Target sequence: MTTFTEVLLQTLEDLGDDDFKKFKWYLWQKGALDGFPEIGKSRLENADRLDTVDQMVQTYGTNTVKVTRIVLVKINQNNLPNPSESDLHRALHHRGRDWRGQ

Starting binder sequence: QLQLVETGGGLVKPGGSLRLSCVVSGFTVYNHTMAWVRQAPGKELEWVSSIFAIFELIYYEDSVKGRFTISTDNAKNTLYLQMSSLKPEDTAVYYCARAARPYRRGDYDHWGQGTQVTVSS

Predicted starting complex, target first:
Amino acid sequence: MTTFTEVLLQTLEDLGDDDFKKFKWYLWQKGALDGFPEIGKSRLENADRLDTVDQMVQTYGTNTVKVTRIVLVKINQNNLPNPSESDLHRALHHRGRDWRGQ
Amino acid sequence: QLQLVETGGGLVKPGGSLRLSCVVSGFTVYNHTMAWVRQAPGKELEWVSSIFAIFELIYYEDSVKGRFTISTDNAKNTLYLQMSSLKPEDTAVYYCARAARPYRRGDYDHWGQGTQVTVSS
């Protein structure tokens, strides 16, 4: 059974190196995380993907999923590589439904 | 072993609605990027919508935005596509698919057998 930390690690591994640098860059930007605290640059600048997952879980706990979403939306480069235009705007808590589509 | 089974297709008049279901076994839909992909007669496969439920990331092809809604039910391990305001050009076989990589779509490693949707007067 895959844990959410394993899913997060795989997600960061799917990022190219440039996007992973942007991912970490957003994590240390003041004010970038919808009110969640930044992680200090010194803790992340030389961190690999596994270290980054550990820092996020340590800093955000159960909110790690929300912070991951925030950063992935900001760097969204490779989620939909086809020529179809896609809508990246998901108001997850305000679309009048839970993630089950009810 | 991994299985994806689509149901809910059928014949519907223009303007009508259908809900497609994809019951999954062998893995957890919540932890994977899942997609609906369709193929109209004589045409190439066309990506319709994707969801990465754990991060609540949802994407739609432009022609279906506002008409289709993708969702999951984790308790039933089921992916849905609610289709409304259906048009004749929505006629296709609809496939449920799992992305080979959790974050990326467009490379699918497991597919259902498809369900026919026909929108016709």

The target is a pyrin domain-containing protein from the fish group Percomorphaceae, and the binder is a 121-residue nanobody. Residues are numbered sequentially along each chain, not by an antibody scheme.

The site is mostly helical. The nanobody's CDR2 loop lies against a largely nonpolar patch that includes target Phe4, Val7, Thr11, Val65, Thr68 and Leu72, with CDR1 at its edge. CDR3 covers a more mixed surface around target Asp14, Leu15 and Leu80. Each mutant is made from, and compared with, the best design so far, called the template. All structures and outcomes here are computed predictions, untested by experiment.

## Mutant 1: N31R

The N31R variant, altered in CDR1, is predicted to bind about as strongly as the template. Like asparagine, arginine hydrogen-bonds to the backbone of target Thr2 and rests against Val7. Its extra length and positive charge find no new partner, and the template keeps Asn31.

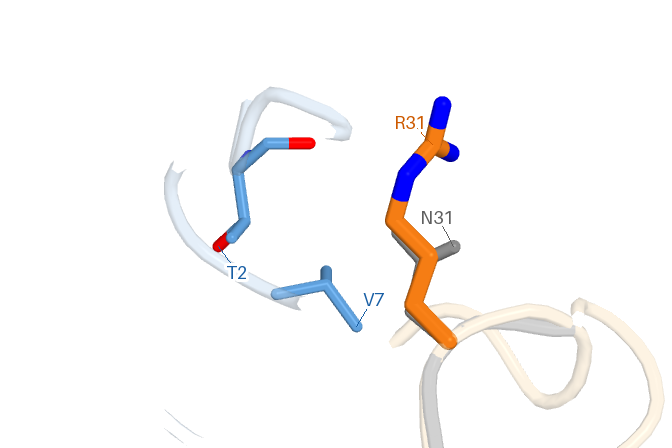
N31R beside target Thr2 and Val7, with the old side chain in gray, the new one in orange and target residues in blue. These views use one predicted model apiece and draw its polar contacts as dashes; the text goes by what most predictions agree on, which may be fewer bonds.

## Mutant 2: F55H

With F55H in CDR2, modelled binding strength is far lower than for the template. Binder Phe55 nestles among target Leu8, Thr11, Val65, Thr68 and Leu72. The mutant cannot be placed reliably, so its contacts are unknown, but a smaller, more polar ring probably suits this patch poorly. Phe55 stays.

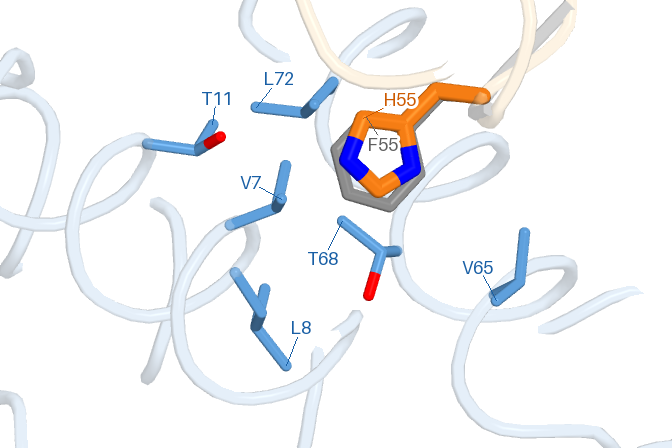
F55H laid onto the template's pose, among target Leu8, Thr11, Val65, Thr68 and Leu72.

## Mutant 3: R101S, Y103F and R104S

Together, the CDR3 substitutions R101S, Y103F and R104S make predicted binding much stronger. The pose shifts, and binder position 101 gives up its salt bridge to target Asp14. The ring at 103, now without a hydroxyl, leaves target Thr11 and Asp14, keeps Leu15 and Leu72, and reaches Asp19, Ile75 and Asn76. Binder Pro102 picks up target Asp14, while position 104 makes little contact before or after.

Shedding two bulky arginines may let the loop settle differently, but no single substitution can take the credit. All three enter the template.

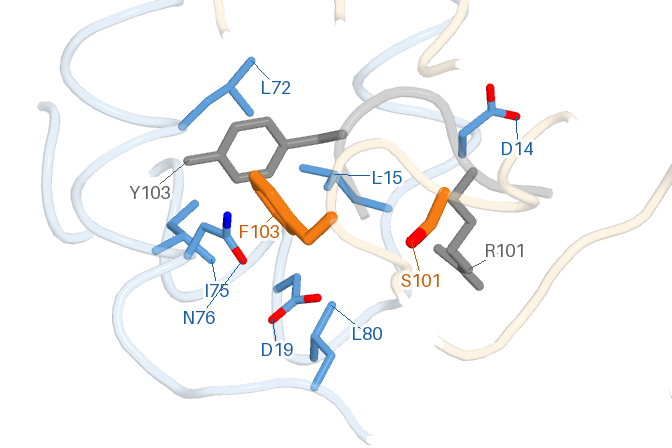
Y103F and R101S, with target Asp14, Leu15, Asp19, Leu72, Ile75 and Asn76.

## Mutant 4: F52T, P102F and F103V

For the variant combining F52T in CDR2 with P102F and F103V in CDR3, predicted affinity falls. Binder Thr52 loses the phenylalanine's contact with target Thr11. Binder Phe102 lies toward target Val7, Gln10 and Thr11, whereas proline covers Thr11, Asp14 and Leu15. Binder Val103 meets target Asp14, Leu15 and Gln77 but lacks the ring's reach to Asp19, Leu72, Ile75 and Asn76. Any of these could be responsible, and none is kept.

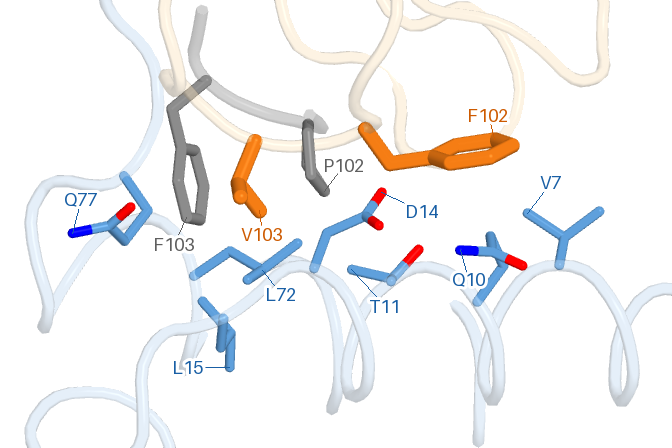
F103V and P102F, with target Val7, Gln10, Thr11, Asp14, Leu15 and Gln77.

## Mutant 5: L57N

The CDR2 variant L57N is expected to bind about as well as the template. Leucine leans on target Arg69 and Leu72, which asparagine only grazes. Elsewhere, binder Phe52 replaces Phe103 against target Leu72, and binder Tyr59 and Ser104 gain contacts with target Asn76. These adjustments may offset the lost packing. The template retains Leu57.

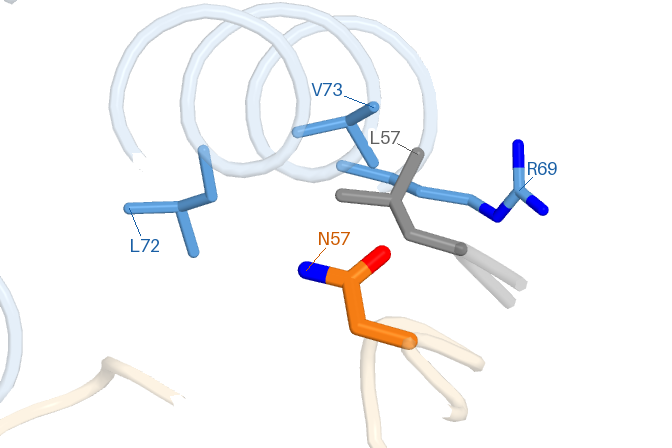
L57N beside target Arg69, Leu72 and Val73.

## Mutant 6: F55L

Computed binding strength for F55L is far below the template's. Leucine still touches target Phe4 and Thr68 and makes a backbone hydrogen bond with Arg69, but it loses Thr11, Val65 and Leu72. Hydrophobicity alone therefore seems insufficient: the patch appears to need the breadth of a six-membered aromatic ring. The substitution is dropped.

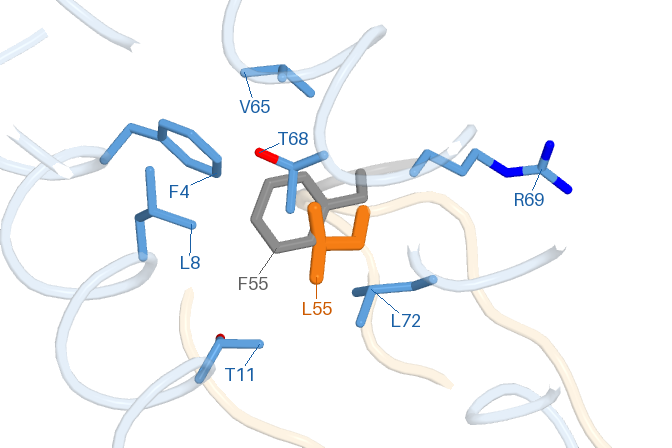
F55L among target Phe4, Thr11, Val65, Thr68, Arg69 and Leu72.

## Mutant 7: L57E

L57E makes modelled binding much weaker. Glutamate might look like a partner for target Arg69, but binder Leu57 also touches target Leu72, and the mutant yields no dependable pose. Since neutral asparagine is tolerated, the likely difficulty is placing a charged carboxylate against nonpolar surface. Leu57 remains.

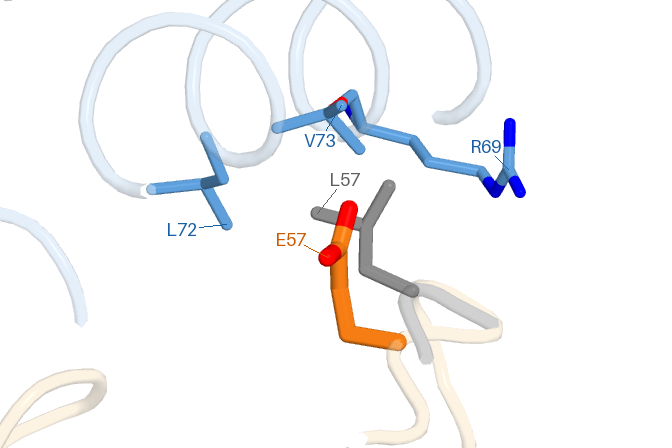
L57E with target Arg69, Leu72 and Val73.

## Mutant 8: P102M

For the CDR3 variant P102M, computed affinity falls relative to the template. Proline fits against target Thr11, Asp14 and Leu15, while methionine, in a shifted pose, meets Thr11 and Leu72. Proline's ring restricts the backbone, so a flexible replacement may cost the loop its shape as well as local contacts. Pro102 is retained.

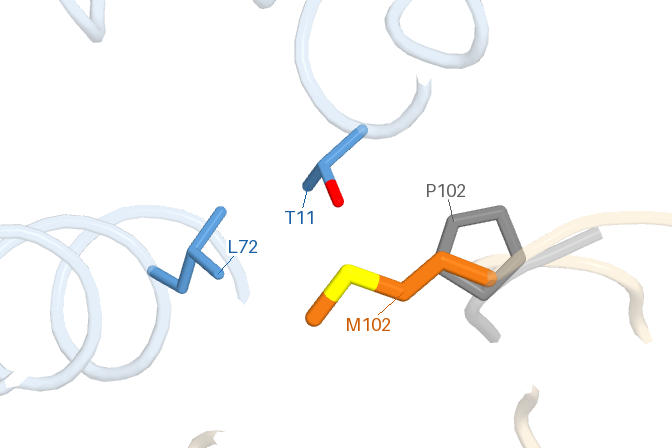
P102M beside target Thr11 and Leu72.

## Mutant 9: R105F

The R105F variant, further along CDR3, is predicted to bind less strongly than the template. Both side chains lie against target Leu80, so the contacts do not explain the difference. A polar residue may simply be more comfortable here. The template is unchanged.

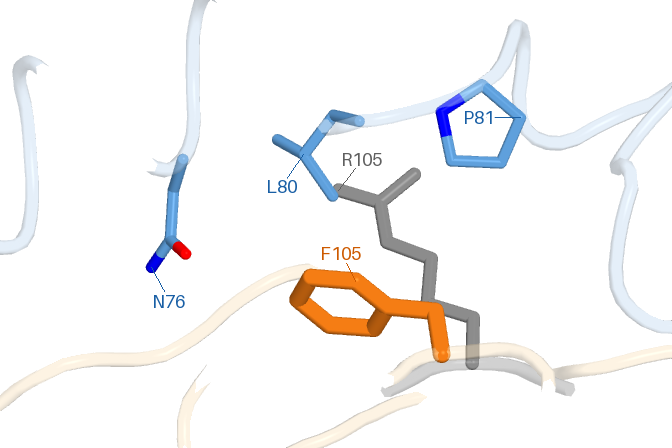
R105F near target Asn76, Leu80 and Pro81.

## Mutant 10: A100R, S101N and G106S

With A100R, S101N and G106S in CDR3, expected binding strength is about level with the template. Binder Arg100, like alanine, only brushes target Asp14. In a shifted pose, binder Asn101 meets that aspartate and binder Ser106 reaches target Leu92. Meanwhile, binder Pro102 and Arg105 let go of target Asp14 and Leu80, respectively. Gains and losses may cancel, and the set is not carried forward.

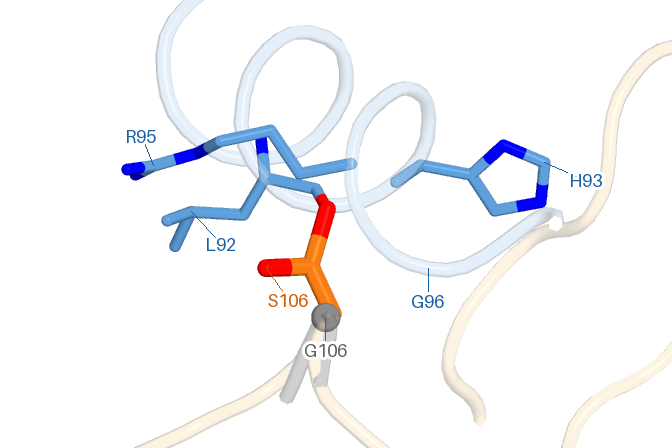
G106S near target Leu92, His93, Arg95 and Gly96.

## Mutant 11: N31F, F55E and R105S

N31F, F55E and R105S, one in each CDR, together make predicted binding far weaker. In the template, these positions touch target Val7, the nonpolar patch and Leu80, respectively, but the mutant has no trustworthy placement to compare. Replacing the ring at binder position 55 with a charge is a plausible cause, given the other substitutions there, though it is not isolated. All three are discarded.

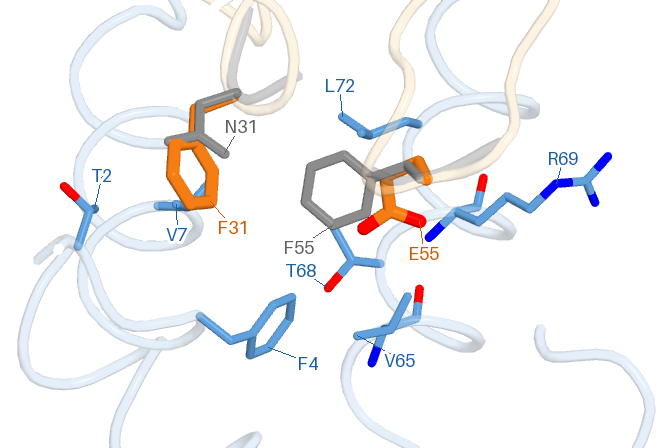
F55E and N31F laid onto the template's pose, with target Thr2, Phe4, Val7, Val65, Thr68 and Leu72.

## Mutant 12: F52Q

For F52Q in CDR2, modelled affinity drops steeply. Binder Phe52 sits against target Thr11, whereas glutamine scarcely reaches Thr11 or Leu72, and the pose moves. The penalty is large for so modest a contact, suggesting that the ring also helps position the binding loops. Phe52 stays.

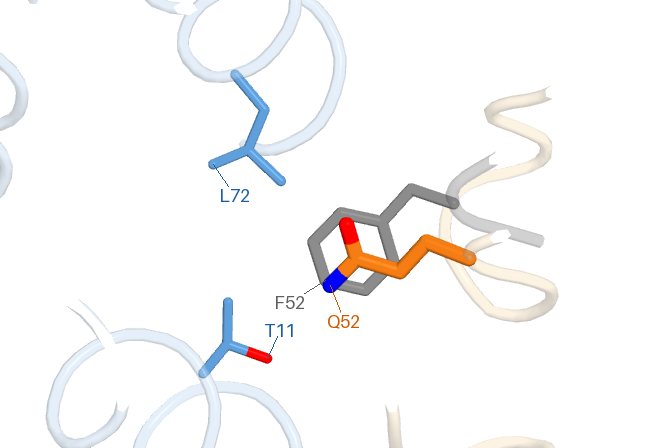
F52Q beside target Thr11 and Leu72.

## Mutant 13: F55Y

The F55Y variant is predicted to bind more strongly than the template. Tyrosine preserves the ring's packing against target Thr11, Val65, Thr68 and Leu72, trades Phe4 for Arg69, and adds a hydrogen bond to Thr11. Threonine offers both a methyl group and a hydroxyl, so an aromatic ring with a polar tip plausibly complements it well. Tyr55 joins the template.

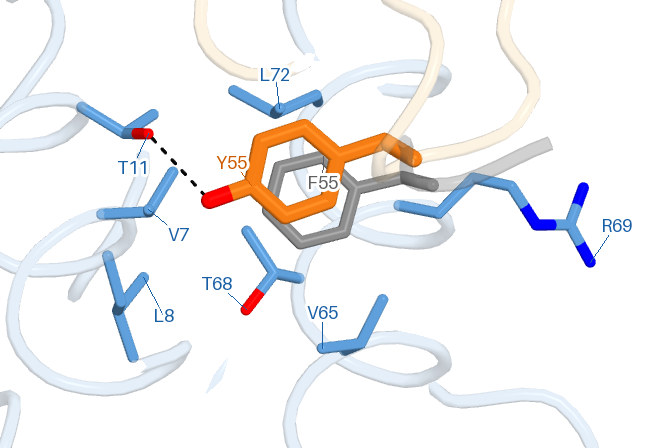
F55Y among target Thr11, Val65, Thr68, Arg69 and Leu72.

## Mutant 14: R105Q

Computed binding strength for R105Q roughly matches the template's. Here binder Arg105 only skims target Pro83, and glutamine, after a shift in pose, is similarly loose against target Leu80 and Leu88. The positive charge appears dispensable when the replacement is polar, but with no clear gain, Arg105 stays.

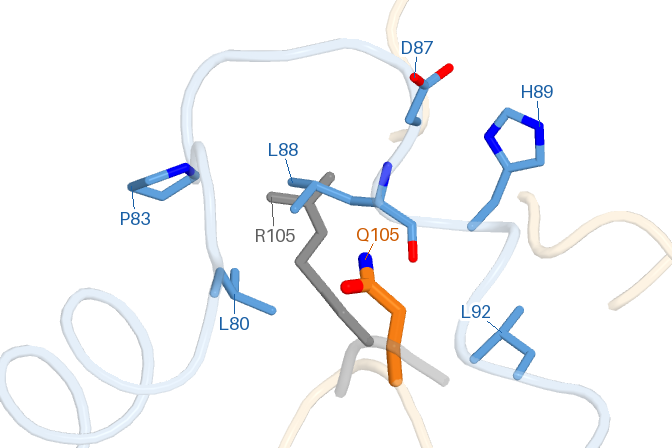
R105Q near target Leu80, Pro83, Asp87 and Leu88.

## Mutant 15: F52Y

F52Y makes predicted binding much weaker. Binder Phe52 has only a glancing contact with target Thr11 in this template, and tyrosine forms a hydrogen bond to it. However, the pose shifts and binder Pro102 loses its packing on that same threonine. The added hydroxyl may crowd a spot already served by binder Tyr55 and Pro102, so a new hydrogen bond has to be weighed against what it displaces. The template keeps Phe52.

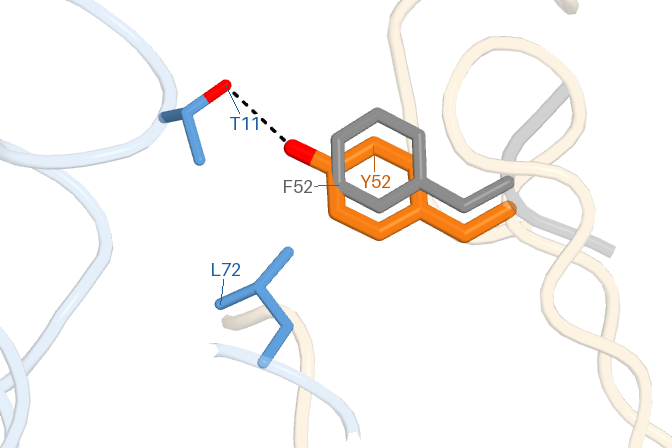
F52Y beside target Thr11 and Leu72.

## Mutant 16: I54F

For the CDR2 variant I54F, expected affinity rises. Isoleucine touches only target Val7, while phenylalanine spans Phe4, Val7 and Val65, probably burying more nonpolar surface. Hydrogen bonds also appear between binder Glu56 and target Arg69, and between binder Ser104 and target Asn76, so part of the benefit may be indirect. Phe54 is carried into the template.

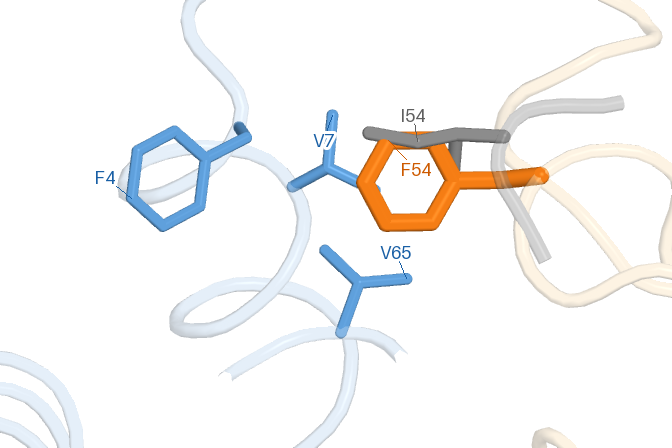
I54F with target Phe4, Val7 and Val65.

## Mutant 17: P102I

The P102I variant is modelled as binding far less strongly than the template. Isoleucine keeps proline's contacts with target Thr11, Leu15 and Leu72 but loses Asp14. Along the loop, binder Phe103 parts from target Asp19, and binder Ser104 loses its hydrogen bonds to target Asn76. New contacts from binder Tyr59 and Trp111 apparently do not compensate. This again suggests that proline shapes CDR3, and Pro102 stays.

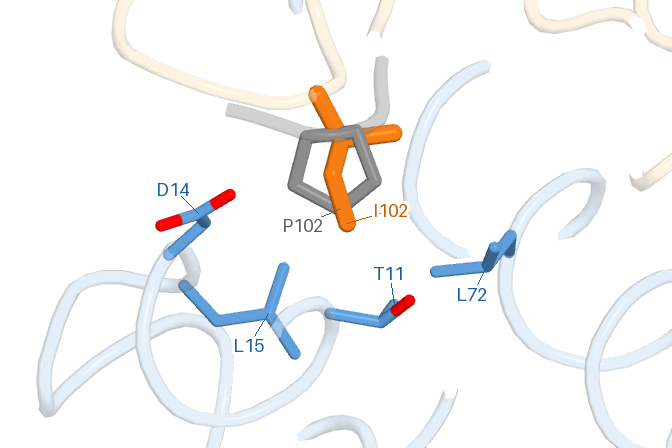
P102I among target Thr11, Asp14, Leu15 and Leu72.

## What the target wants

The best design overall is mutant 16, which carries I54F, F55Y, R101S, Y103F and R104S. It is predicted to bind far more strongly than the starting nanobody, and its interface is modelled with confidence.

Final sequence: QLQLVETGGGLVKPGGSLRLSCVVSGFTVYNHTMAWVRQAPGKELEWVSSIFAFYELIYYEDSVKGRFTISTDNAKNTLYLQMSSLKPEDTAVYYCARAASPFSRGDYDHWGQGTQVTVSS

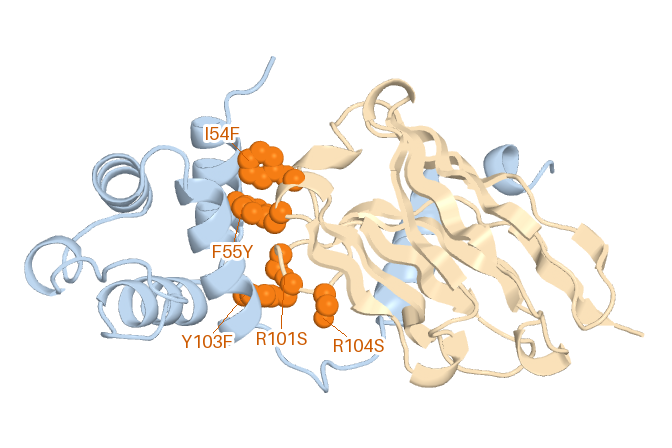
The whole final complex, with the target in pale blue, the binder in pale orange and the side chains that differ from the start as orange spheres.

In CDR2, the predictions favor adjacent aromatic rings. Binder Phe54 covers target Phe4, Val7 and Val65, while binder Tyr55 lies across target Val65, Thr68, Arg69 and Leu72 and hydrogen-bonds to Thr11. Binder position 52 does best with phenylalanine despite making little direct contact, and position 57 accepts leucine or neutral asparagine.

In CDR3, they favor a rigid Pro102 against target Thr11, Asp14, Leu15 and Leu72. They also favor binder Ser101, Phe103 and Ser104 as a set, with the ring reaching target Leu15, Asp19 and Ile75 and the second serine hydrogen-bonding to target Asn76. The binder has more latitude at position 31, which tolerates arginine, and at 105, which tolerates glutamine.

The predictions argue against smaller or charged residues at binder position 55, a negative charge at 57, polar groups at 52, replacement of Pro102, and phenylalanine at 105. Overall, they favor broad aromatic packing on the target's helices, with hydrogen bonds added where they leave that packing intact.